# Mutations in a minibinder against acyl-CoA thioesterase 2

A tryptophan on a helix of acyl-CoA thioesterase 2, from Alcaligenaceae, marks the site considered here, together with neighboring aliphatic side chains and a phenylalanine-bearing loop. All structures and binding effects below are computed, not measured.

Target sequence: MSILDRLISQLALEQVDEMRYVGRSTDIFLSGRVFGGQVLGQALMAANYTTPDDRFAHSMHAYFVRAADASLPIEYVVENIRDGGSFSVRRVSASQQGKFIFTLSCSYQTIESGLEHQVMMPAAPAPEDCVLEQDIQQELVEKIGVTKWNARLKRERPLEVRLVHPELQLELGHHEPKTMYWIRTNGVMPDDQRLHQGMLAYVSDFYLMSTALLPHARRHFDPDMQMASLDHAQWFHRPINMNEWVLYVAESTSAQAARGLVHGTFFNQAGELISSAAQEGLMRQRIIK

Starting binder sequence: SDDDDEEELIEVLEEILEKMENDPNVDPQFVRALLNELRKHSGKPSAKIQDLLERIYAAMRRR

Computed backbone of the complex, before any changes:
Amino acid sequence: MSILDRLISQLALEQVDEMRYVGRSTDIFLSGRVFGGQVLGQALMAANYTTPDDRFAHSMHAYFVRAADASLPIEYVVENIRDGGSFSVRRVSASQQGKFIFTLSCSYQTIESGLEHQVMMPAAPAPEDCVLEQDIQQELVEKIGVTKWNARLKRERPLEVRLVHPELQLELGHHEPKTMYWIRTNGVMPDDQRLHQGMLAYVSDFYLMSTALLPHARRHFDPDMQMASLDHAQWFHRPINMNEWVLYVAESTSAQAARGLVHGTFFNQAGELISSAAQEGLMRQRIIK
Amino acid sequence: SDDDDEEELIEVLEEILEKMENDPNVDPQFVRALLNELRKHSGKPSAKIQDLLERIYAAMRRR
């Protein structure tokens, strides 16, 4: 089973009752907490399973109510709010051991054409000309002089990320609150649009809050930073193919009161805007003794 | 396997700690950056890894 197949399996949930699903948890950040993207992806998949096959998610809105414990599975309960001729609405509640952690409302539409426009995709180097994110580790290892480094720490990841602005990872400073990444799956996903939407929802949480830190000379995992997503909105505009490169463009428009707001847009290589996201998160400085 | 990955990460973190404690030419800014990158995709946590991270951060504050 490939590393990508493991992530797909995690998103695929186990049904345990009518309108009730269970997802496995992982801790990808060494934090004891579940990555918010896991919960976004899993909750969307739970809603997908309960929704007629002739429609696809066009929007979702979520709140992260309580940090999820990475040692425990997550239970998802879906409420059927509406099934109309063209639209459906679902509400998903997530819990661990009876404690409420997350809520999502998701709206679905049947396929329909109409008037079209989009913003222009920003100029960016081709993904082949961008720095592979995991190669930043190698550069830093060399600058430090670490000798125990080996190719095993550069293992395959389920997602390939290439940095348009690698200097942002290398240089701590006061940068503009903007960044771009190329991202795709490391391997081939099934031809299943709902699964691709779930994968993009998973991906969408990787880079939002770190963008809000760029002006402040701090990194997401700095010991004095308490970081947590608080809400998340996402819109799915056009068909998604995560087997191909997606440009993720993120900009933070505001930070105040220990919160930061970040907007994201996703483009395919043809320049089509496939999705938009917005998230506010906690970015609180803690006193380290 | 996941156990092999943890042992490899532990070995790297132990070396980083030794360098922070013993090599004044190591720039803490690069160590801080490397730890941030490693945490993004390092797999399951362990008490040993958490202890090493805390000790490295403490050593960085002393510089």

The binder has 63 residues in three helices and meets the target mainly through the first two. Each trial mutates the current lead, initially the starting design, and is compared with it. Three-letter names denote target residues unless marked as the binder's.

Trial 1. The mutations are lysine 44 to tyrosine, at a loop position grazing Asp27, and tyrosine 57 to asparagine, where helix 3 rests on Pro223. Our calculations indicate that the pair favors complex formation, and it becomes the current lead. The new tyrosine brushes Arg33, the asparagine still meets Pro223, and binder Lys40 gains contact with Tyr207. Position 57 apparently needs no ring to reach the proline.

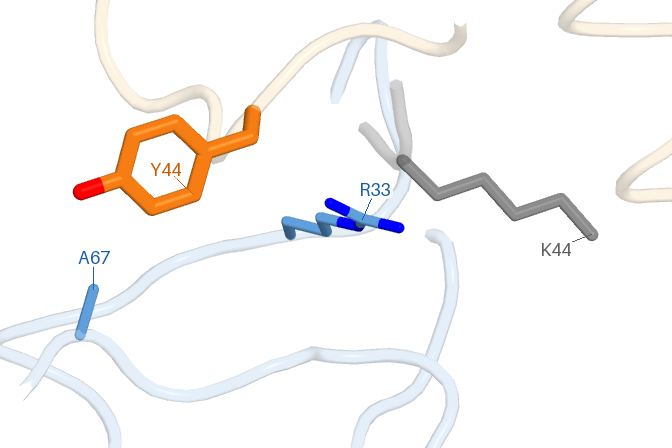
Lysine 44 to tyrosine near Arg33 and Ala67, with the old side chain gray, the new one orange and target residues blue. Only one of the repeated predictions is pictured each time, with dashes for its possible hydrogen bonds; some don't hold up in repeat predictions, and the text doesn't count them.

Trial 2. Aspartate 5 to glutamate alters a salt-bridge partner of Arg155, and phenylalanine 30 to isoleucine a contact with Leu140, Lys143 and Ile144. Asparagine 36 to isoleucine replaces a residue hydrogen-bonded to Asp222 and the backbone of His220 and Phe221, while asparagine 57 to tryptophan lies against Pro223. Together they make predicted binding much weaker. No reliable pose emerges. Isoleucine's side chain cannot form hydrogen bonds, making position 36 one plausible cause.

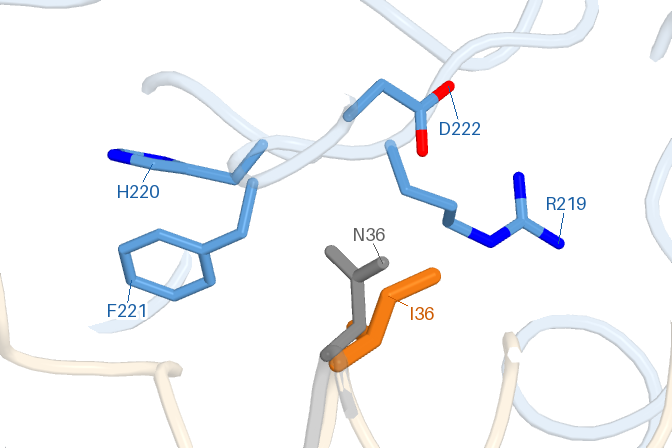
Asparagine 36 to isoleucine beside Arg219, His220, Phe221 and Asp222.

Trial 3. This variant combines aspartate 2 to tyrosine (near Asp27), serine 42 to glutamate (no stable contact), glycine 43 to glutamine (grazing Arg33 and Phe35) and asparagine 57 to valine (on Pro223). The computed consequence is weakened binding. The glutamate meets Leu30 and pairs with Arg152, and the glutamine reaches Phe221, but binder Glu8 loses its salt bridge to Arg155. Replacing a loop glycine may also strain the backbone.

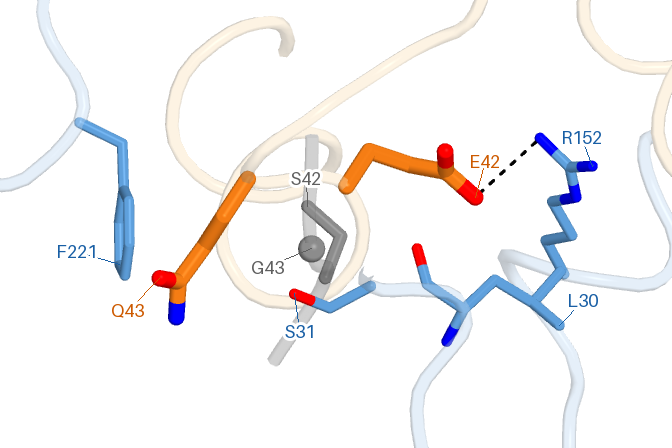
Glycine 43 to glutamine and serine 42 to glutamate, with Leu30, Arg152 and Phe221.

Trial 4. Asparagine 36 to serine shortens the helix 2 residue bonded to His220, Phe221 and Asp222, and serine 42 to valine changes a loop residue with no lasting contact. In the model, the pair appears to impair binding severely. Serine 36 keeps only a contact with Arg219, and the valine just skims Phe29 and Leu30. Though polar, serine is probably too short to reproduce the amide's hydrogen bonds.

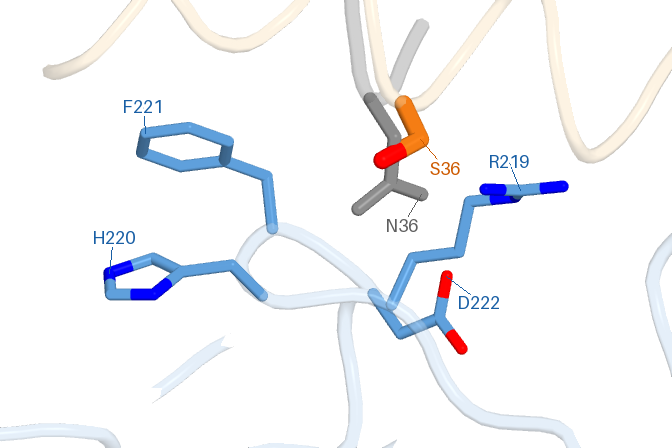
Asparagine 36 to serine beside Arg219, His220, Phe221 and Asp222.

Trial 5. Helix 2 receives arginine 32 to glutamine, alanine 33 to valine, leucine 38 to phenylalanine and lysine 40 to asparagine. The original residues respectively pair with Asp222, touch Leu140, touch Trp149, and bond to Glu133, Gln169 and Tyr207. There is reason to expect far weaker binding. The model cannot place this variant with confidence. Lost charge pairing and added bulk could both contribute.

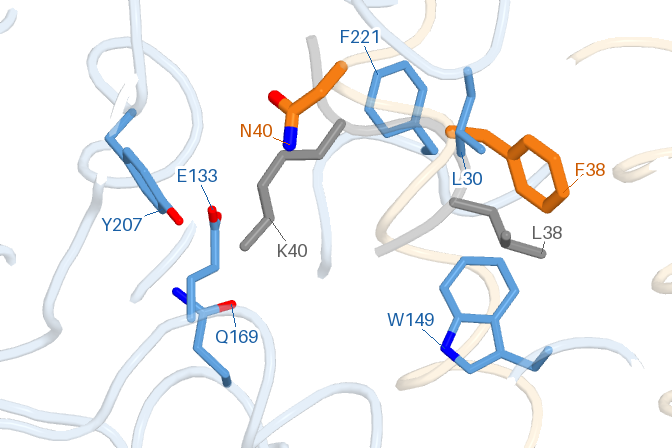
Lysine 40 to asparagine and leucine 38 to phenylalanine, with Glu133, Trp149, Gln169 and Tyr207.

Trial 6. Leucine 9 to isoleucine changes a helix 1 residue grazing Arg152, and leucine 34 to phenylalanine a helix 2 residue set against Leu140, Val141, Ile144 and Trp149. This form is predicted to grip the target more tightly and becomes the current lead. The isoleucine reaches Trp149, while the phenylalanine keeps the leucine's partners. Fuller packing of this hydrophobic patch is the likely reason, although neither mutation is tested alone.

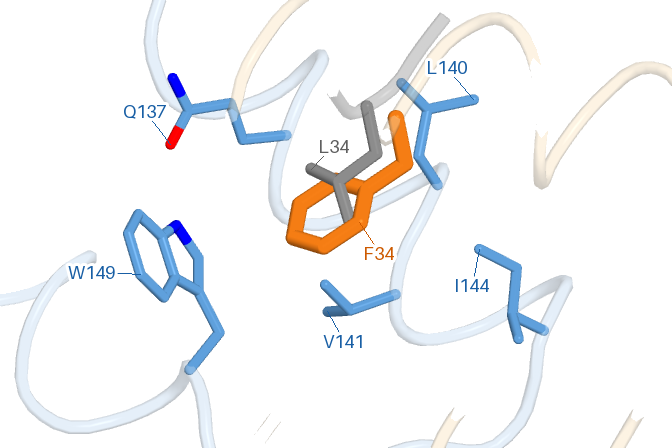
Leucine 34 to phenylalanine among Leu140, Val141, Ile144 and Trp149.

Trial 7. The mutations are valine 26 to phenylalanine, in a loop touching Ile144, and lysine 40 to phenylalanine, now against Phe221. Our calculations indicate that they strongly disfavor complex formation. Ring 26 still meets Ile144, but ring 40 hardly reaches Phe221. The binder shifts, and its Glu15 and Asn36 lose hydrogen bonds to Lys148 and Asp222, respectively. The rings may be too bulky for the earlier pose.

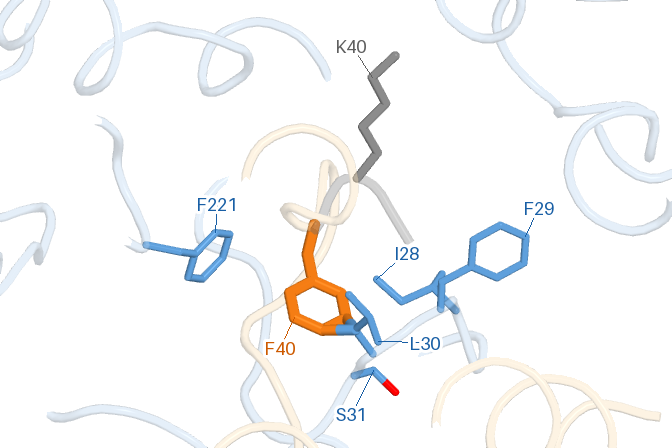
Lysine 40 to phenylalanine, with Phe29, Leu30 and Phe221.

Trial 8. Isoleucine 9 to lysine and phenylalanine 34 to tyrosine both alter residues lying against Trp149. They make computed binding weaker. The pose moves and both positions leave Trp149: the lysine grazes Asn150, while the tyrosine adds Gln137 and Leu153. A charge and a hydroxyl probably suit this nonpolar surface poorly.

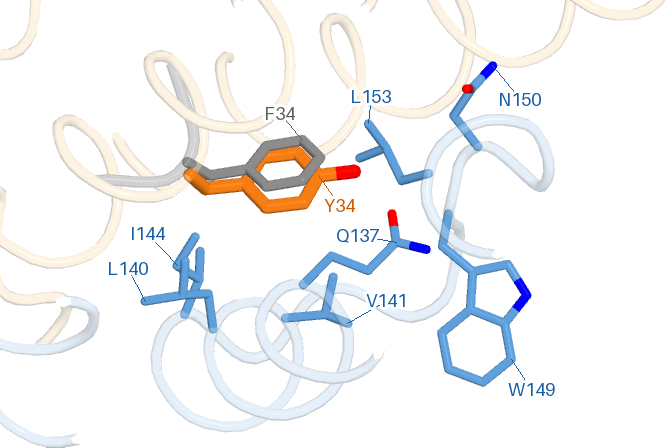
Phenylalanine 34 to tyrosine, with Gln137, Trp149 and Leu153.

Trial 9. Glutamate 15 to tryptophan replaces a helix 1 residue hydrogen-bonded to Thr147 and the Lys148 backbone. It accompanies asparagine 36 to valine (bonded to Asp222), arginine 39 to valine (on Phe221 and Pro223) and histidine 41 to methionine (on Phe29). The predicted consequence is weakened binding. The methionine reaches Gln137, Trp149 and Leu153, but positions 15 and 36 lose their hydrogen bonds, which the added packing seemingly cannot repay.

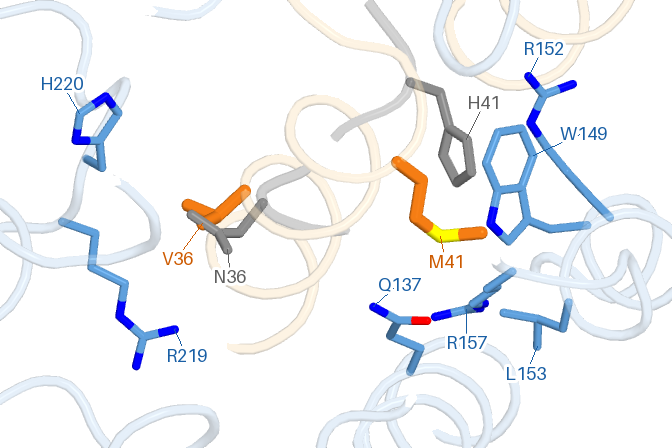
Histidine 41 to methionine and asparagine 36 to valine, with Gln137, Trp149, Leu153 and Arg219.

Trial 10. Glutamate 15 to alanine truncates the partner of Thr147 and Lys148, and phenylalanine 34 to methionine alters the hydrophobic patch contact. The pair appears to impair modelled binding greatly. The alanine touches only Val146, and the binder shifts. Methionine retains the ring's partners, so the lost glutamate hydrogen bonds are the more visible explanation.

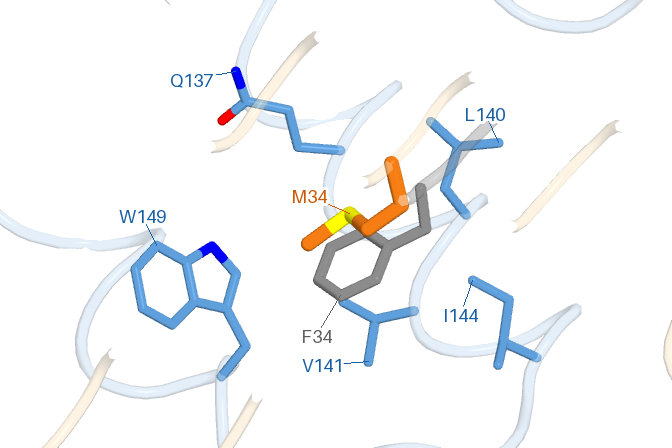
Phenylalanine 34 to methionine among Leu140, Val141, Ile144 and Trp149.

Trial 11. Phenylalanine 34 to methionine, in the same patch, is paired with glutamate 37 to lysine, at a residue hydrogen-bonded to Gln137. There is reason to expect much weaker binding. The methionine keeps its neighbors, and the lysine touches Gln137 and Leu140 and bonds to Gln169. These contacts hardly explain the drop, but methionine's recurrence suggests that a flexible chain substitutes poorly for the ring.

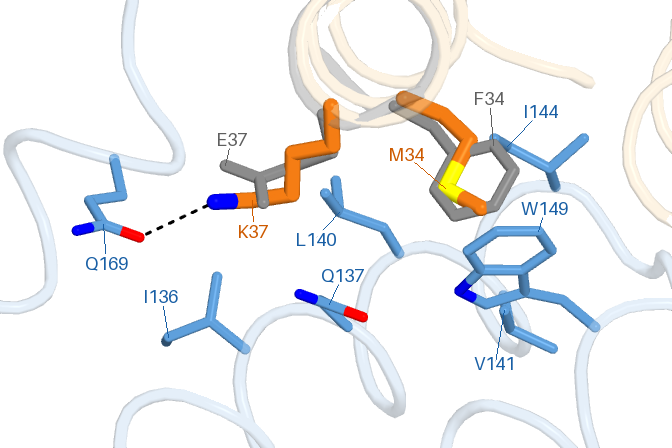
Phenylalanine 34 to methionine and glutamate 37 to lysine, with Gln137, Leu140, Trp149 and Gln169.

Trial 12. Aspartate 2 to alanine and aspartate 4 to glutamate change residues without stable contacts. They join aspartate 5 to glutamate (paired with Arg152 and Arg155) and phenylalanine 30 to alanine (on Leu140 and Lys143). This form is predicted to grip more tightly and becomes the current lead. Alanine 2 brushes Leu30, glutamate 5 lies against Arg152 without the salt bridges, and alanine 30 retains Lys143. Binder Glu8, Ile16 and Arg32 gain Trp149, Val146 and Leu172, respectively, perhaps because reduced bulk lets the helices settle.

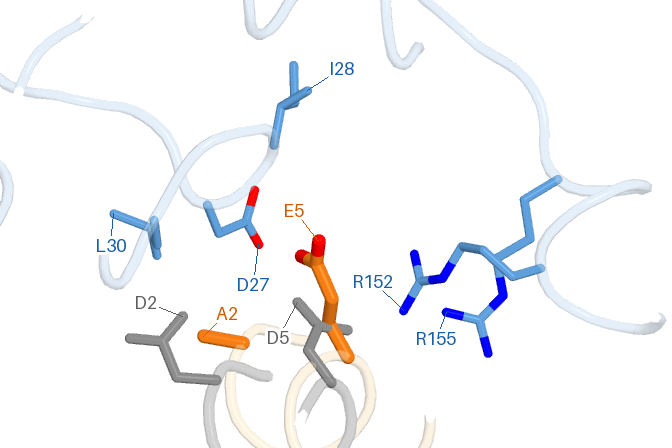
Aspartate 5 to glutamate and aspartate 2 to alanine, with Leu30, Arg152 and Arg155.

Trial 13. Glutamate 37 to glutamine neutralizes a charge near Glu133, and arginine 39 to histidine replaces a residue bonded to the Phe221 backbone. Our calculations indicate that the pair is roughly neutral toward complex formation, and the current lead stands. The glutamine bonds to Gln169, while the histidine touches Phe221 without the hydrogen bond. Gain and loss may cancel.

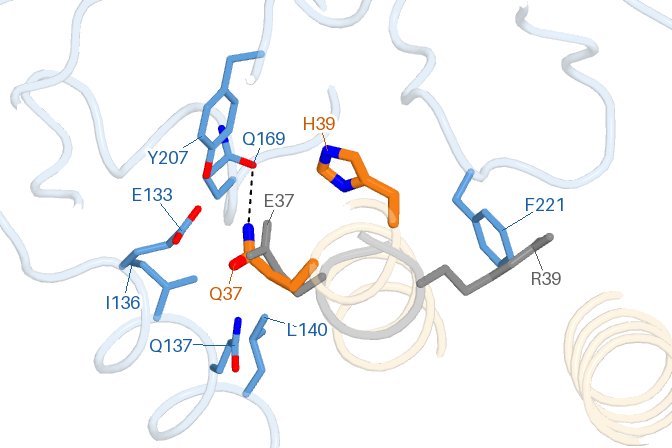
Glutamate 37 to glutamine and arginine 39 to histidine, with Glu133, Gln169 and Phe221.

Trial 14. The mutations are glutamate 11 to aspartate, against Lys148, and aspartate 27 to asparagine, in a loop without steady target contact. They make predicted binding weaker. Both positions keep their relation to the target, but binder Glu8 leaves Trp149 and binder Asn36 loses its Phe221 backbone bond. The effect seems indirect, possibly reflecting aspartate's lower helix propensity.

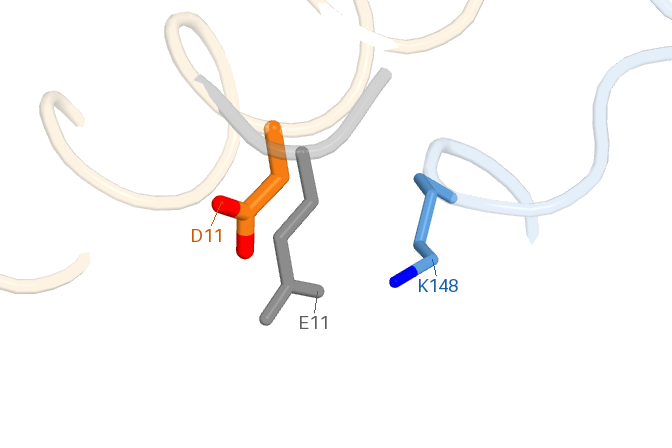
Glutamate 11 to aspartate beside Lys148.

Trial 15. Glutamine 29 to aspartate, at a helix 2 residue skimming Leu172, accompanies glutamate 37 to glutamine, on Ile136 and Gln137. The computed consequence is weakened binding. Glutamine 37 bonds to Gln137 and Gln169, but the aspartate makes no stable contact, the pose shifts, and binder Arg32 loses Leu172 and Ala217. Since trial 13 tolerates glutamine 37, suspicion falls on the aspartate.

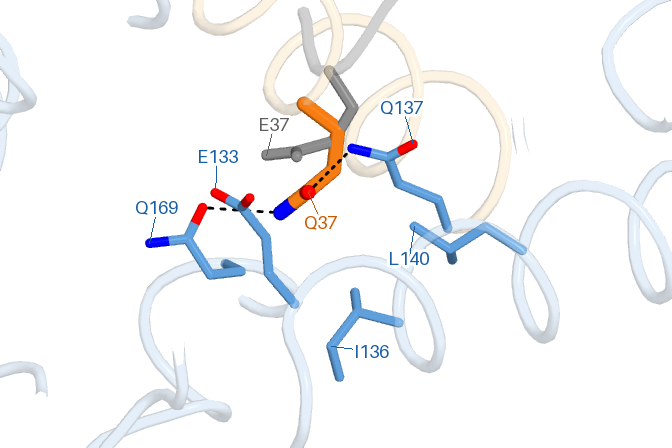
Glutamate 37 to glutamine, with Glu133, Gln137 and Gln169.

Trial 16. Glutamate 11 to lysine reverses the charge against Lys148, and phenylalanine 34 to tyrosine adds a hydroxyl at the hydrophobic patch. In the model, the pair appears to impair binding sharply. The lysine stays beside Lys148, where repulsion is plausible. The tyrosine again trades Trp149 for Leu153 and also loses Leu140, suggesting that the hydroxyl displaces the ring.

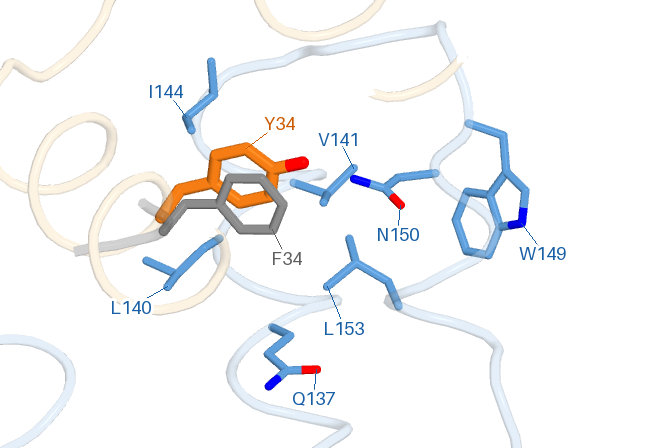
Phenylalanine 34 to tyrosine, with Leu140, Trp149 and Leu153.

The best design is that of trial 12, which also carries the mutations of trials 1 and 6. Its predicted binding far exceeds the starting design's, and its interface is modelled with confidence.

Final binder sequence: SADEEEEEIIEVLEEILEKMENDPNVDPQAVRAFLNELRKHSGYPSAKIQDLLERINAAMRRR

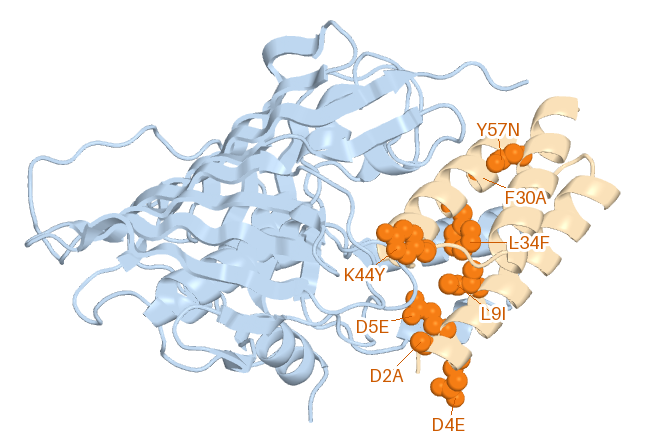
The final complex, with the target pale blue, the binder pale orange and side chains differing from the start as orange spheres.

Because mutations come in groups, individual preferences remain inferences. The predictions favor nonpolar coverage of Trp149 and the Leu140, Val141 and Ile144 patch, with binder Phe34 at the center, supported by binder Ile9, Val12 and Leu38. Alanine suffices at position 30.

Around this core, they favor polar side chains of the right reach: binder Glu15 for Thr147 and the Lys148 backbone, and binder Asn36 for the Phe221 backbone and Asp222. Binder Glu8, Arg32 and Lys40 complement Arg152, Asp222 and Glu133, respectively. They argue against tyrosine or methionine at 34, lysine at 9 or 11, aspartate at 29, and giving up the hydrogen-bonding side chains at 15, 36 or 40 for shorter or hydrophobic ones.